Designing a minibinder against bacterial DNA gyrase subunit B

A phenylalanine in a loop, close to the nonpolar side chains of several strands, is the landmark of this site on the target, bacterial DNA gyrase subunit B protein. No binder here has been made or tested, so all structures and binding effects are predictions.

The target sequence is: MKPLLFVITLVFAYPSYAIDFEKYKYVIITENECENIVSAIEKFEMLREYENLKAPNKQHNKCGIRYDGKLGCISITESSEALEENISFFENDPKWNSIATAMWNDCGVEYFGFERESISFE

The starting binder, 65 residues long, is: MKKKKLIKELNELFEEYEKYDKEQAKKKGIDYKEYFLFVEDDLLESMVEILEENGVKVIRIKRRR

Co-folded model of the target and the binder:
Amino acid sequence: MKPLLFVITLVFAYPSYAIDFEKYKYVIITENECENIVSAIEKFEMLREYENLKAPNKQHNKCGIRYDGKLGCISITESSEALEENISFFENDPKWNSIATAMWNDCGVEYFGFERESISFE
Amino acid sequence: MKKKKLIKELNELFEEYEKYDKEQAKKKGIDYKEYFLFVEDDLLESMVEILEENGVKVIRIKRRR
């Protein structure tokens, strides 16, 4: 009887751990007040999963609870144009809008507000 | 070329931020999934410093009233 081989998988919690910054050169950070932030993050994870499946351009997205209690998010794409293409792609997608609206409602807003800061580099 | 070193430094920065977030979550008794991105305010500035020190031109946009 052969022993079972245990495969030790290094779980890098997120694909964003090893970002190819030769390719991904546009970074946005946002912050928003969010009343039901735990519920909103759950919906963000649903939205991210759907976006990873459907988006024309890959996004490295992450949201969490900031030290000041606000919802904080980071988005990393190849370029601002790649991000705009993704936004346009989902703008009329019923499933995307259903999940996004539920997430925004958890935060008490109609939609998320201003990006706080962005960088682009070559 | 120094591009591989630059990419490594940028990813190490993100790794440091994730490590810090996990430590803060543990210290506060919070599930890490619910408590990350804790120090995002400094992340872009740190990225800019690394990029500029390696000779990379950076375009920054701050959206403030």

That phenylalanine is the target's Phe21. The binder meets the site with two helices, the loop between them and a strand. Each candidate makes a few replacements in the working design, the best binder up to that point.

1. Binder Phe36 lies against target Lys62, Cys63 and Gly64 and bonds to Ile65's backbone. Binder Arg60 touches target Ile119, while Arg64 grazes target Glu31 and Arg116. Is the Phe36Tyr, Arg60Lys, Arg64Lys candidate better, worse or tied? Tied, by prediction, so the working design stays. Tyr36 and Lys60 make only glancing contact and Lys64 nothing steady, and the contacts do not explain why this costs so little.

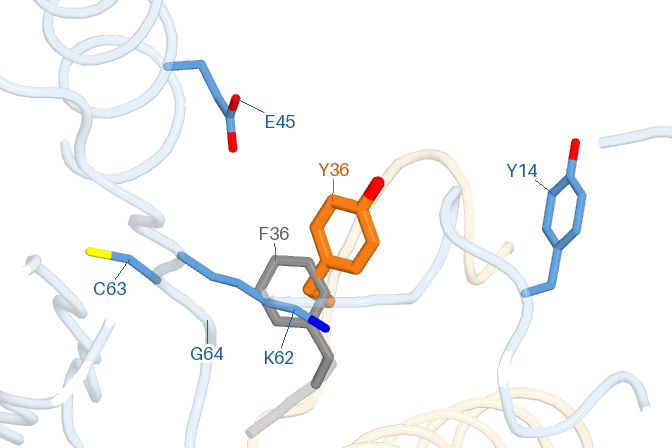
Phe36Tyr near target Lys62, Cys63 and Gly64, with the old side chain gray, the new one orange and target residues blue. Dashes in these pictures mark polar contacts in a single prediction; some don't hold up in repeat predictions, and the text doesn't count them.

2. Leu10, in the binder's first helix, touches target Phe21, and loop residue Phe38 brushes target Ile65, Arg66 and Tyr67. Would you expect Leu10Val with Phe38Val to loosen the binder's hold? Yes, the predicted hold loosens, and both are dropped. Val10 still reaches Phe21 and Val38 meets Arg66. The smaller side chains may bury less surface, though contacts gained elsewhere leave the cause unclear.

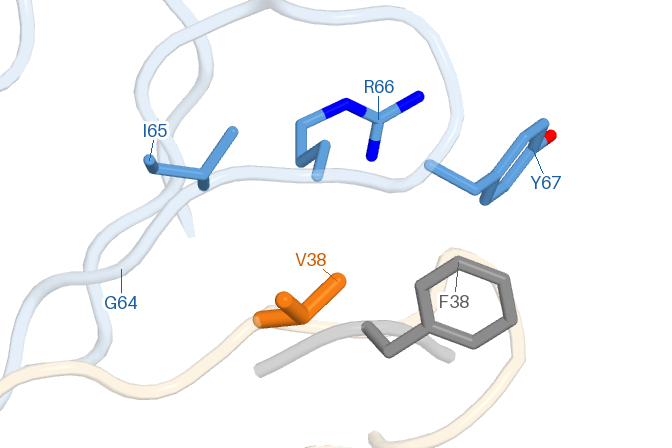
Phe38Val beside target Gly64, Ile65, Arg66 and Tyr67.

3. Phe14, in the first helix, spans target Phe21, Ile74 and Ile76, and Leu51, in the second, rests on target Phe121. Is the effect of Phe14Ala with Leu51Ile on affinity positive, negative or null? Strongly negative, as predicted, and neither is kept. The candidate cannot be placed reliably on the target. Losing a ring from that nonpolar cluster is a plausible cause, although the differently branched Ile51 may contribute.

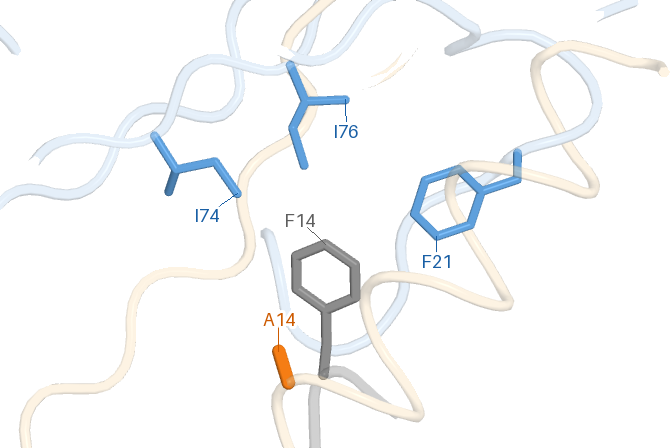
Phe14Ala, overlaid on the earlier design's pose, with target Phe21, Ile74 and Ile76.

4. Binder Lys2 has no steady partner. In the second helix, Glu40 touches target Ile29 and Gly72, while Asp41 forms salt bridges with target Arg66 and Arg116 and a hydrogen bond with Tyr67. Do Lys2Ile, Glu40Ile and Asp41Glu come out better, worse or tied? Better, in the prediction, and this becomes the working design. Ile2 reaches target Phe121, and Ile40 meets target Ile29, Cys73 and Ile74. Glu41 keeps the Arg66 bridge and touches Ile29, though it nears the target's like-charged Glu31. Added nonpolar contact probably helps, but no single replacement can take the credit.

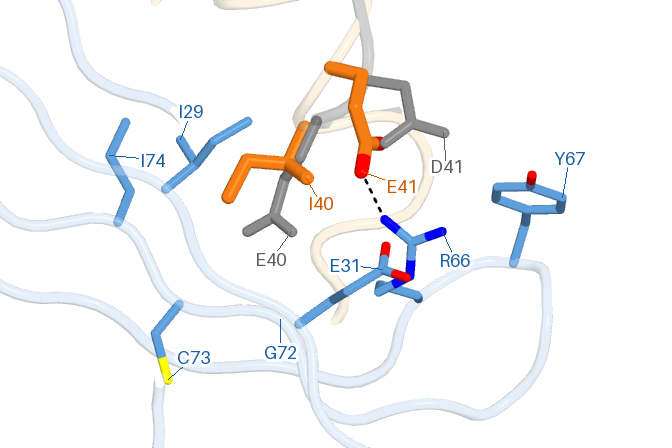
Glu40Ile and Asp41Glu among target Ile29, Glu31, Arg66, Cys73 and Ile74.

5. In the binder's loop, Phe38 now leans on target Tyr67, and Val39 makes no lasting contact. Would you expect Phe38Gly with Val39Tyr to weaken the grip? No, the modelled grip tightens, and both enter the working design. Gly38 forms a backbone hydrogen bond with Tyr67, Tyr39 lies against that same residue, and binder Tyr35 gains contact with target Ile65. Glycine's flexibility may let the loop settle while tyrosine takes over the aromatic contact.

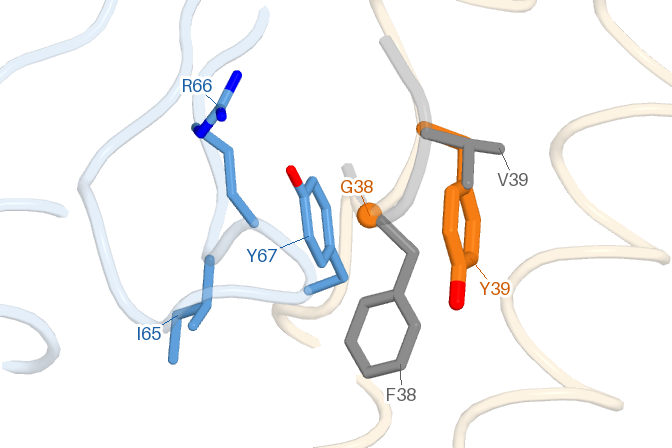
Phe38Gly and Val39Tyr alongside target Ile65, Arg66 and Tyr67.

6. Ile7, in the first helix, touches target Phe21 and Glu22, and strand residue Ile59 pairs with the backbone of target Ser120. Is the effect of Ile7Val with Ile59Lys positive, negative or null? About null for predicted affinity, so neither is adopted. Val7 retains Phe21, which binder Ile2 now also reaches, and Lys59 retains the backbone bond. Preserving these contacts probably accounts for the tie.

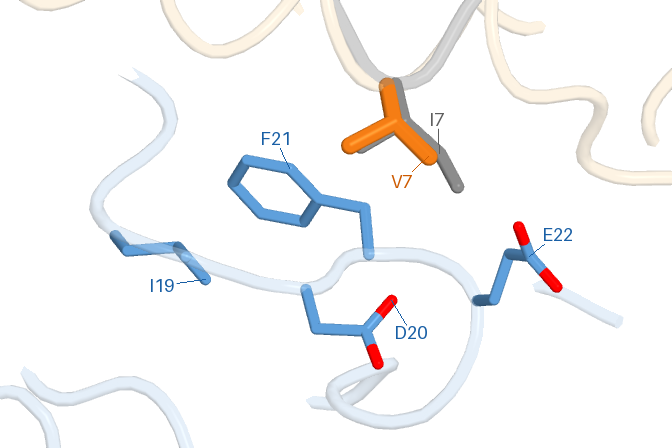
Ile7Val next to target Ile19, Asp20, Phe21 and Glu22.

7. Binder Tyr35 covers target Val38, Ile41 and Ile65 and bonds to Ile65's backbone. Its neighbour Phe36 touches target Tyr67, while binder Asp42 has no steady partner. Would you tag Tyr35Glu, Phe36Tyr and Asp42Glu together as better, worse or a tie? Worse, by prediction, and the working design stands. Glu35 keeps Ile41 and the backbone bond, Tyr36 shifts to Ile65, and Glu42 stays unengaged. A carboxylate likely suits this nonpolar patch less than a ring does.

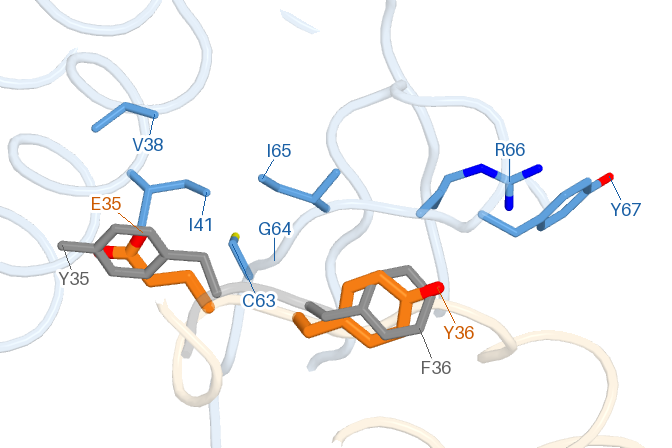
Tyr35Glu and Phe36Tyr with target Val38, Ile41, Ile65 and Tyr67.

8. Binder Phe14 sits against target Phe21, Ile74 and Ile76, Tyr35 against target Val38, Ile41 and Ile65, and Val48 against target Ile119. Should Phe14Pro, Tyr35His and Val48Ile loosen the hold? Yes, the computed hold loosens greatly, and all are discarded. Pro14 loses steady contact, His35 keeps only Ile41, and Ile48 still meets Ile119. Binder Gly38 also loses its backbone bond. Proline removes the ring and may distort the first helix, making it the likeliest culprit.

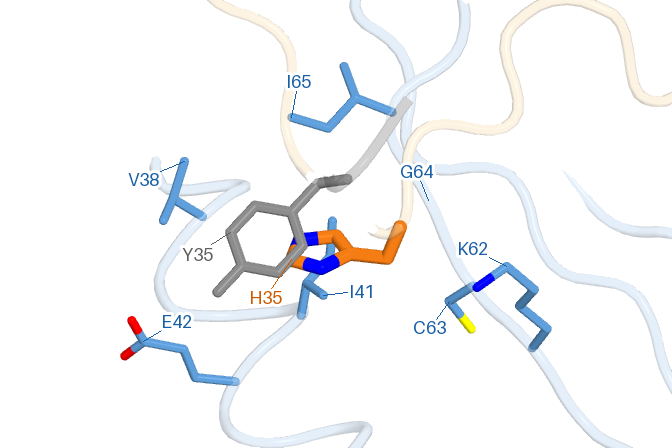
Tyr35His facing target Val38, Ile41 and Ile65.

9. Binder Glu15 touches target Tyr14, Tyr39 rests on target Tyr67, and Ile61 pairs with the backbone of target Ser118. Do Glu15Lys, Tyr39Val and Ile61Ala have a positive, negative or null effect on affinity? The predicted effect is negative, so none is kept. Ala61 preserves the pairing, but Lys15 and Val39 disengage, and binder Gly38 loses its bond to Tyr67. This suggests that Tyr39 helps seat the loop.

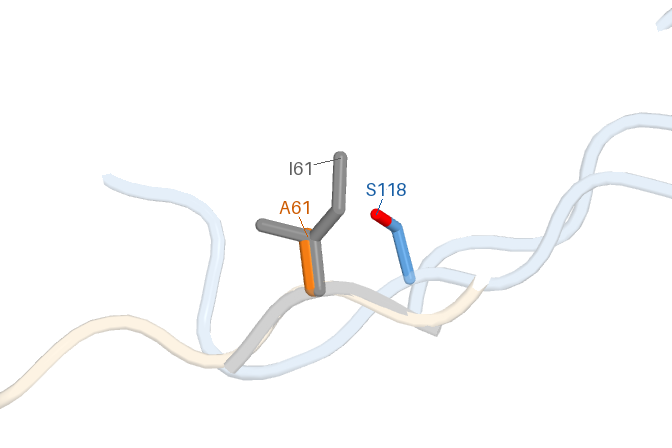
Ile61Ala opposite target Ser118.

10. Binder Leu51 contacts target Phe121, and the binder strand's Lys62 lies along target Glu117. Is Leu51Gln with Lys62Arg better, worse or a tie? Far worse, in the prediction, and it is set aside. No trustworthy bound arrangement emerges, so new contacts are unknown. Since arginine preserves lysine's charge, the polar glutamine facing an aromatic ring is the more likely problem.

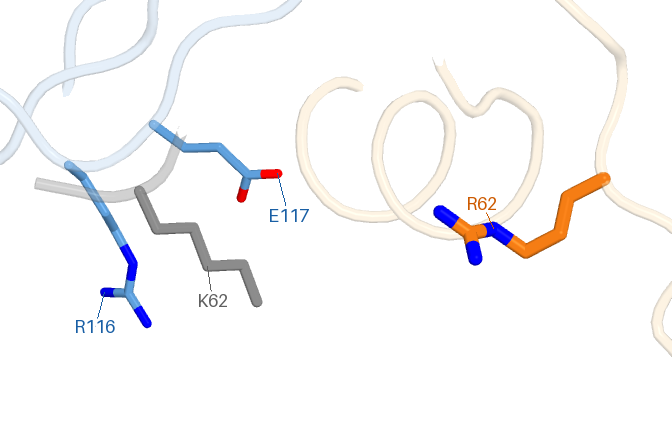
Lys62Arg, superimposed on the earlier design's pose, near target Arg116 and Glu117.

11. Binder Leu10 touches target Phe21, Leu51 touches target Phe121, and Met47 reaches both rings plus target Val27 and Ile119. Would you expect Leu10Phe, Met47Leu and Leu51Tyr to slacken the hold? Yes, the predicted hold is much weaker, and the working design is unchanged. The binder's position becomes uncertain. Bulkier rings and a branched leucine in place of flexible methionine may crowd a closely fitted surface.

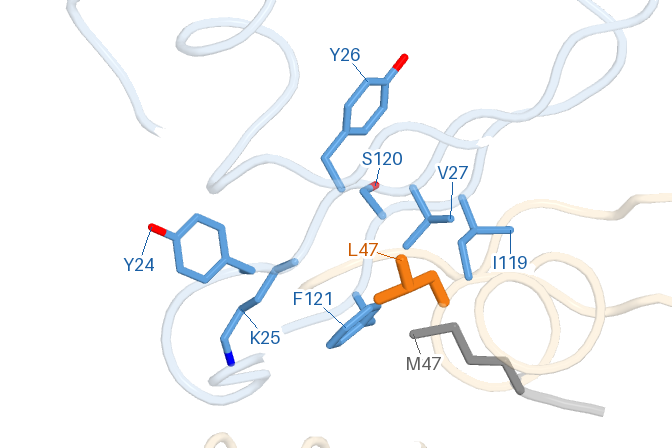
Met47Leu, laid over the earlier design's pose, with target Val27, Ile119 and Phe121.

12. The binder's loop residue Ile30 has no regular target contact, and Ile59 bonds to target Ser120 through its backbone. Is the effect of Ile30Phe with Ile59Lys positive, negative or null? Essentially null for computed affinity, and neither is carried forward. Phe30 finds no partner either, and Lys59 again keeps the bond, presumably because backbone pairing asks little of this side chain.

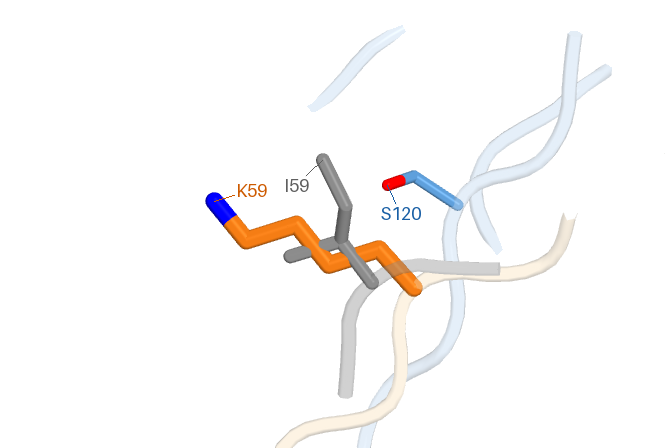
Ile59Lys across from target Ser120.

13. Binder Leu10 meets target Phe21, while Asn11 nestles against target Ala18, Ile19 and Phe21 and hydrogen-bonds to Ile19's backbone. Does Leu10Tyr with Asn11Gln rate as better, worse or tied? Far worse, by prediction, so both are dropped. There is no dependable model of the complex. Tyrosine may be too large here, or the longer glutamine may misplace the hydrogen-bonding amide.

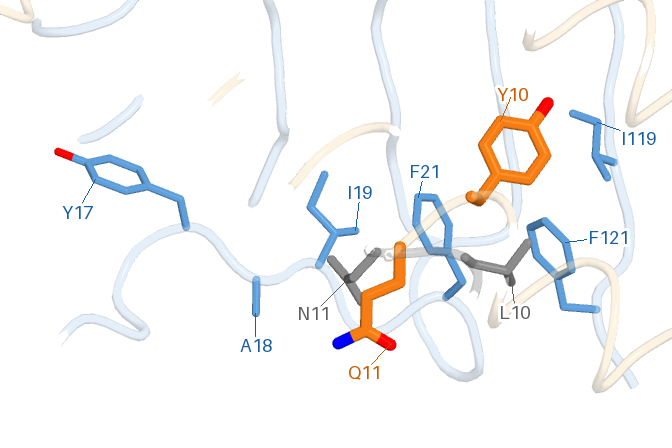
Asn11Gln and Leu10Tyr near target Ala18, Ile19, Phe21 and Phe121.

14. In the binder's loop, Tyr32 touches target Val38, and Gly38 bonds to the backbone of target Tyr67. Would Tyr32Leu with Gly38Phe loosen the grip? Yes, the modelled grip loosens, and the working design stays. Leu32 loses its contact, whereas Phe38 keeps the bond and touches target Ile65, Arg66 and Tyr67. The lost tyrosine contact or a less flexible loop may outweigh that extra packing.

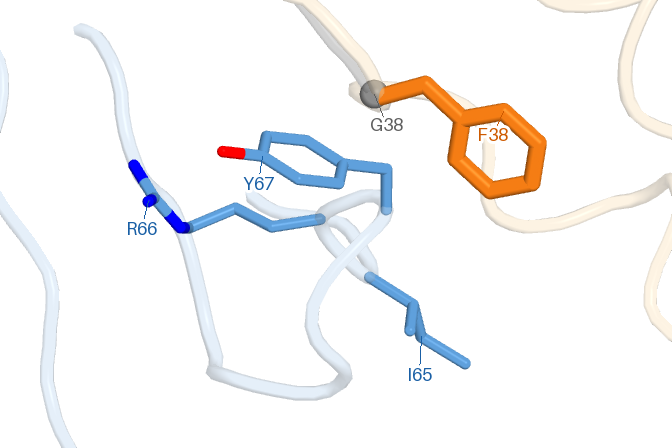
Gly38Phe beside target Ile65, Arg66 and Tyr67.

15. Binder Leu51 rests on target Phe121, and strand residue Val58 on target Ile119. Is the effect of Leu51Asn with Val58Tyr on affinity positive, negative or null? It is predicted to be sharply negative, and neither is retained. The candidate finds no convincing position on the target. A short polar side chain and a bulky ring may both fit this nonpolar stretch poorly.

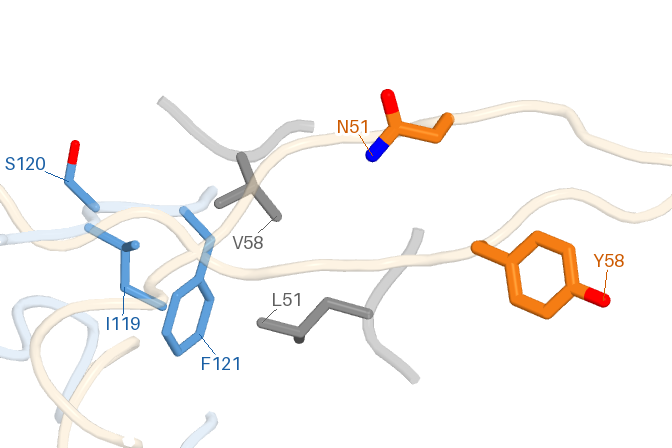
Val58Tyr and Leu51Asn, overlaid on the earlier design's pose, with target Ile119, Ser120 and Phe121.

16. Binder Asn11 touches target Ala18 and Phe21 and bonds to Ile19, Val58 touches target Ile119, and Ile61 pairs with target Ser118. Are Asn11Leu, Val58Tyr and Ile61Lys together better, worse or tied? Far worse, as computed, and all are rejected. Leu11 keeps only Phe21, Tyr58 reaches target Ile119 and Phe121, and Lys61 stays paired. Binder Leu44 and Met47 lose target Val27 and Phe21, respectively. The missing hydrogen bond and crowding by Tyr58 are both plausible causes.

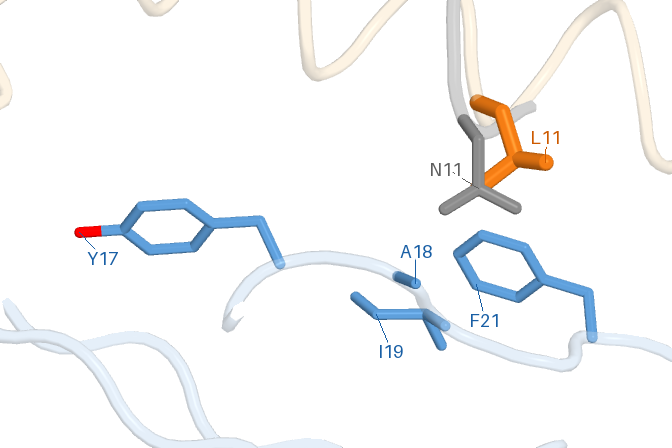
Asn11Leu next to target Tyr17, Ala18, Ile19 and Phe21.

17. Binder Glu15 touches target Tyr14, and Arg63, just past the strand, bonds to the backbone of target Arg116. Would you expect Glu15Met with Arg63Gln to loosen the hold? No, the predicted hold is about unchanged, and the working design remains. Met15 lets go of Tyr14 while Gln63 keeps the bond, suggesting that neither original side chain contributes much.

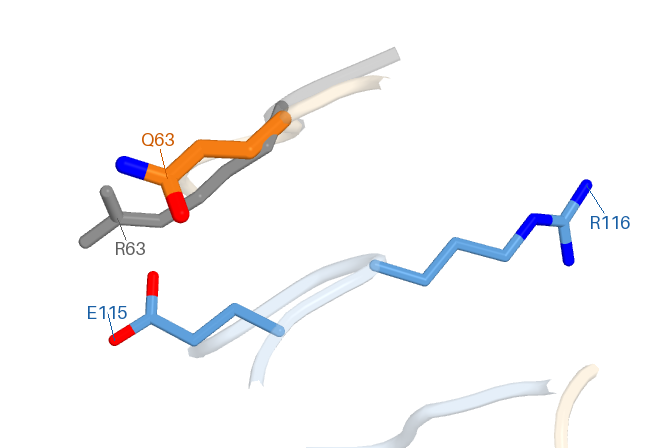
Arg63Gln near target Glu115 and Arg116.

18. Binder Asn11 bonds to target Ile19, Phe36 touches target Tyr67, and Arg60 lies on target Ile119 while forming a salt bridge with Glu117. Is the effect of Asn11Glu, Phe36Tyr and Arg60Ser positive, negative or null? Negative for predicted affinity, so none is adopted. Tyr36 meets target Ile65 and Tyr67, but Glu11 and Ser60 only skim the target. The lost hydrogen bond and salt bridge probably outweigh the added contact.

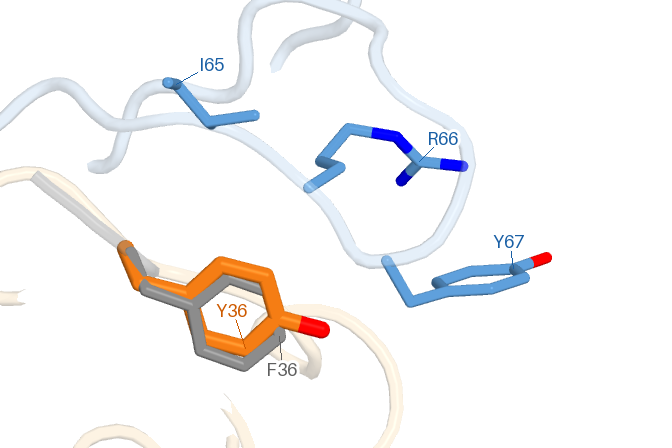
Phe36Tyr alongside target Ile65, Arg66 and Tyr67.

The best design overall is candidate 5, which carries Lys2Ile, Glu40Ile, Asp41Glu, Phe38Gly and Val39Tyr. It is predicted to be far better than the start, and its interface is modelled with confidence.

Its sequence is: MIKKKLIKELNELFEEYEKYDKEQAKKKGIDYKEYFLGYIEDLLESMVEILEENGVKVIRIKRRR

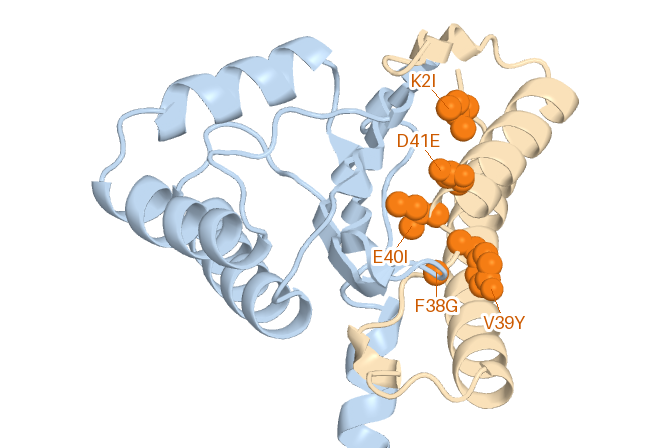
The final complex, with the target pale blue, the binder pale orange and side chains that differ from the start as orange spheres.

What does this target want from a binder? Since the replacements come in groups, each position's role is an inference. The predictions favor closely fitted nonpolar side chains: binder Leu10 and Phe14 around target Phe21, and binder Leu44, Met47, Leu51 and Val58 over target Val27, Ile119 and Phe121. Isoleucines at binder positions 2 and 40 extend this coverage. The favored polar contacts are binder Asn11 to the backbone of target Ile19, an acid at 41 facing target Arg66, and perhaps Arg60 facing target Glu117.

In the binder's loop, the predictions favor tyrosines at 32 and 35 against target Val38, and Gly38 with Tyr39 against target Tyr67. Binder positions 59, 61 and 63 bond through their backbones, and 59 and 63 accept the side chains tried at little predicted cost. The changes to avoid, on these predictions, are removing the ring at 14, 35 or 39, replacing Asn11, resizing Leu10, enlarging Val58, and putting a polar or differently shaped residue in place of Leu51.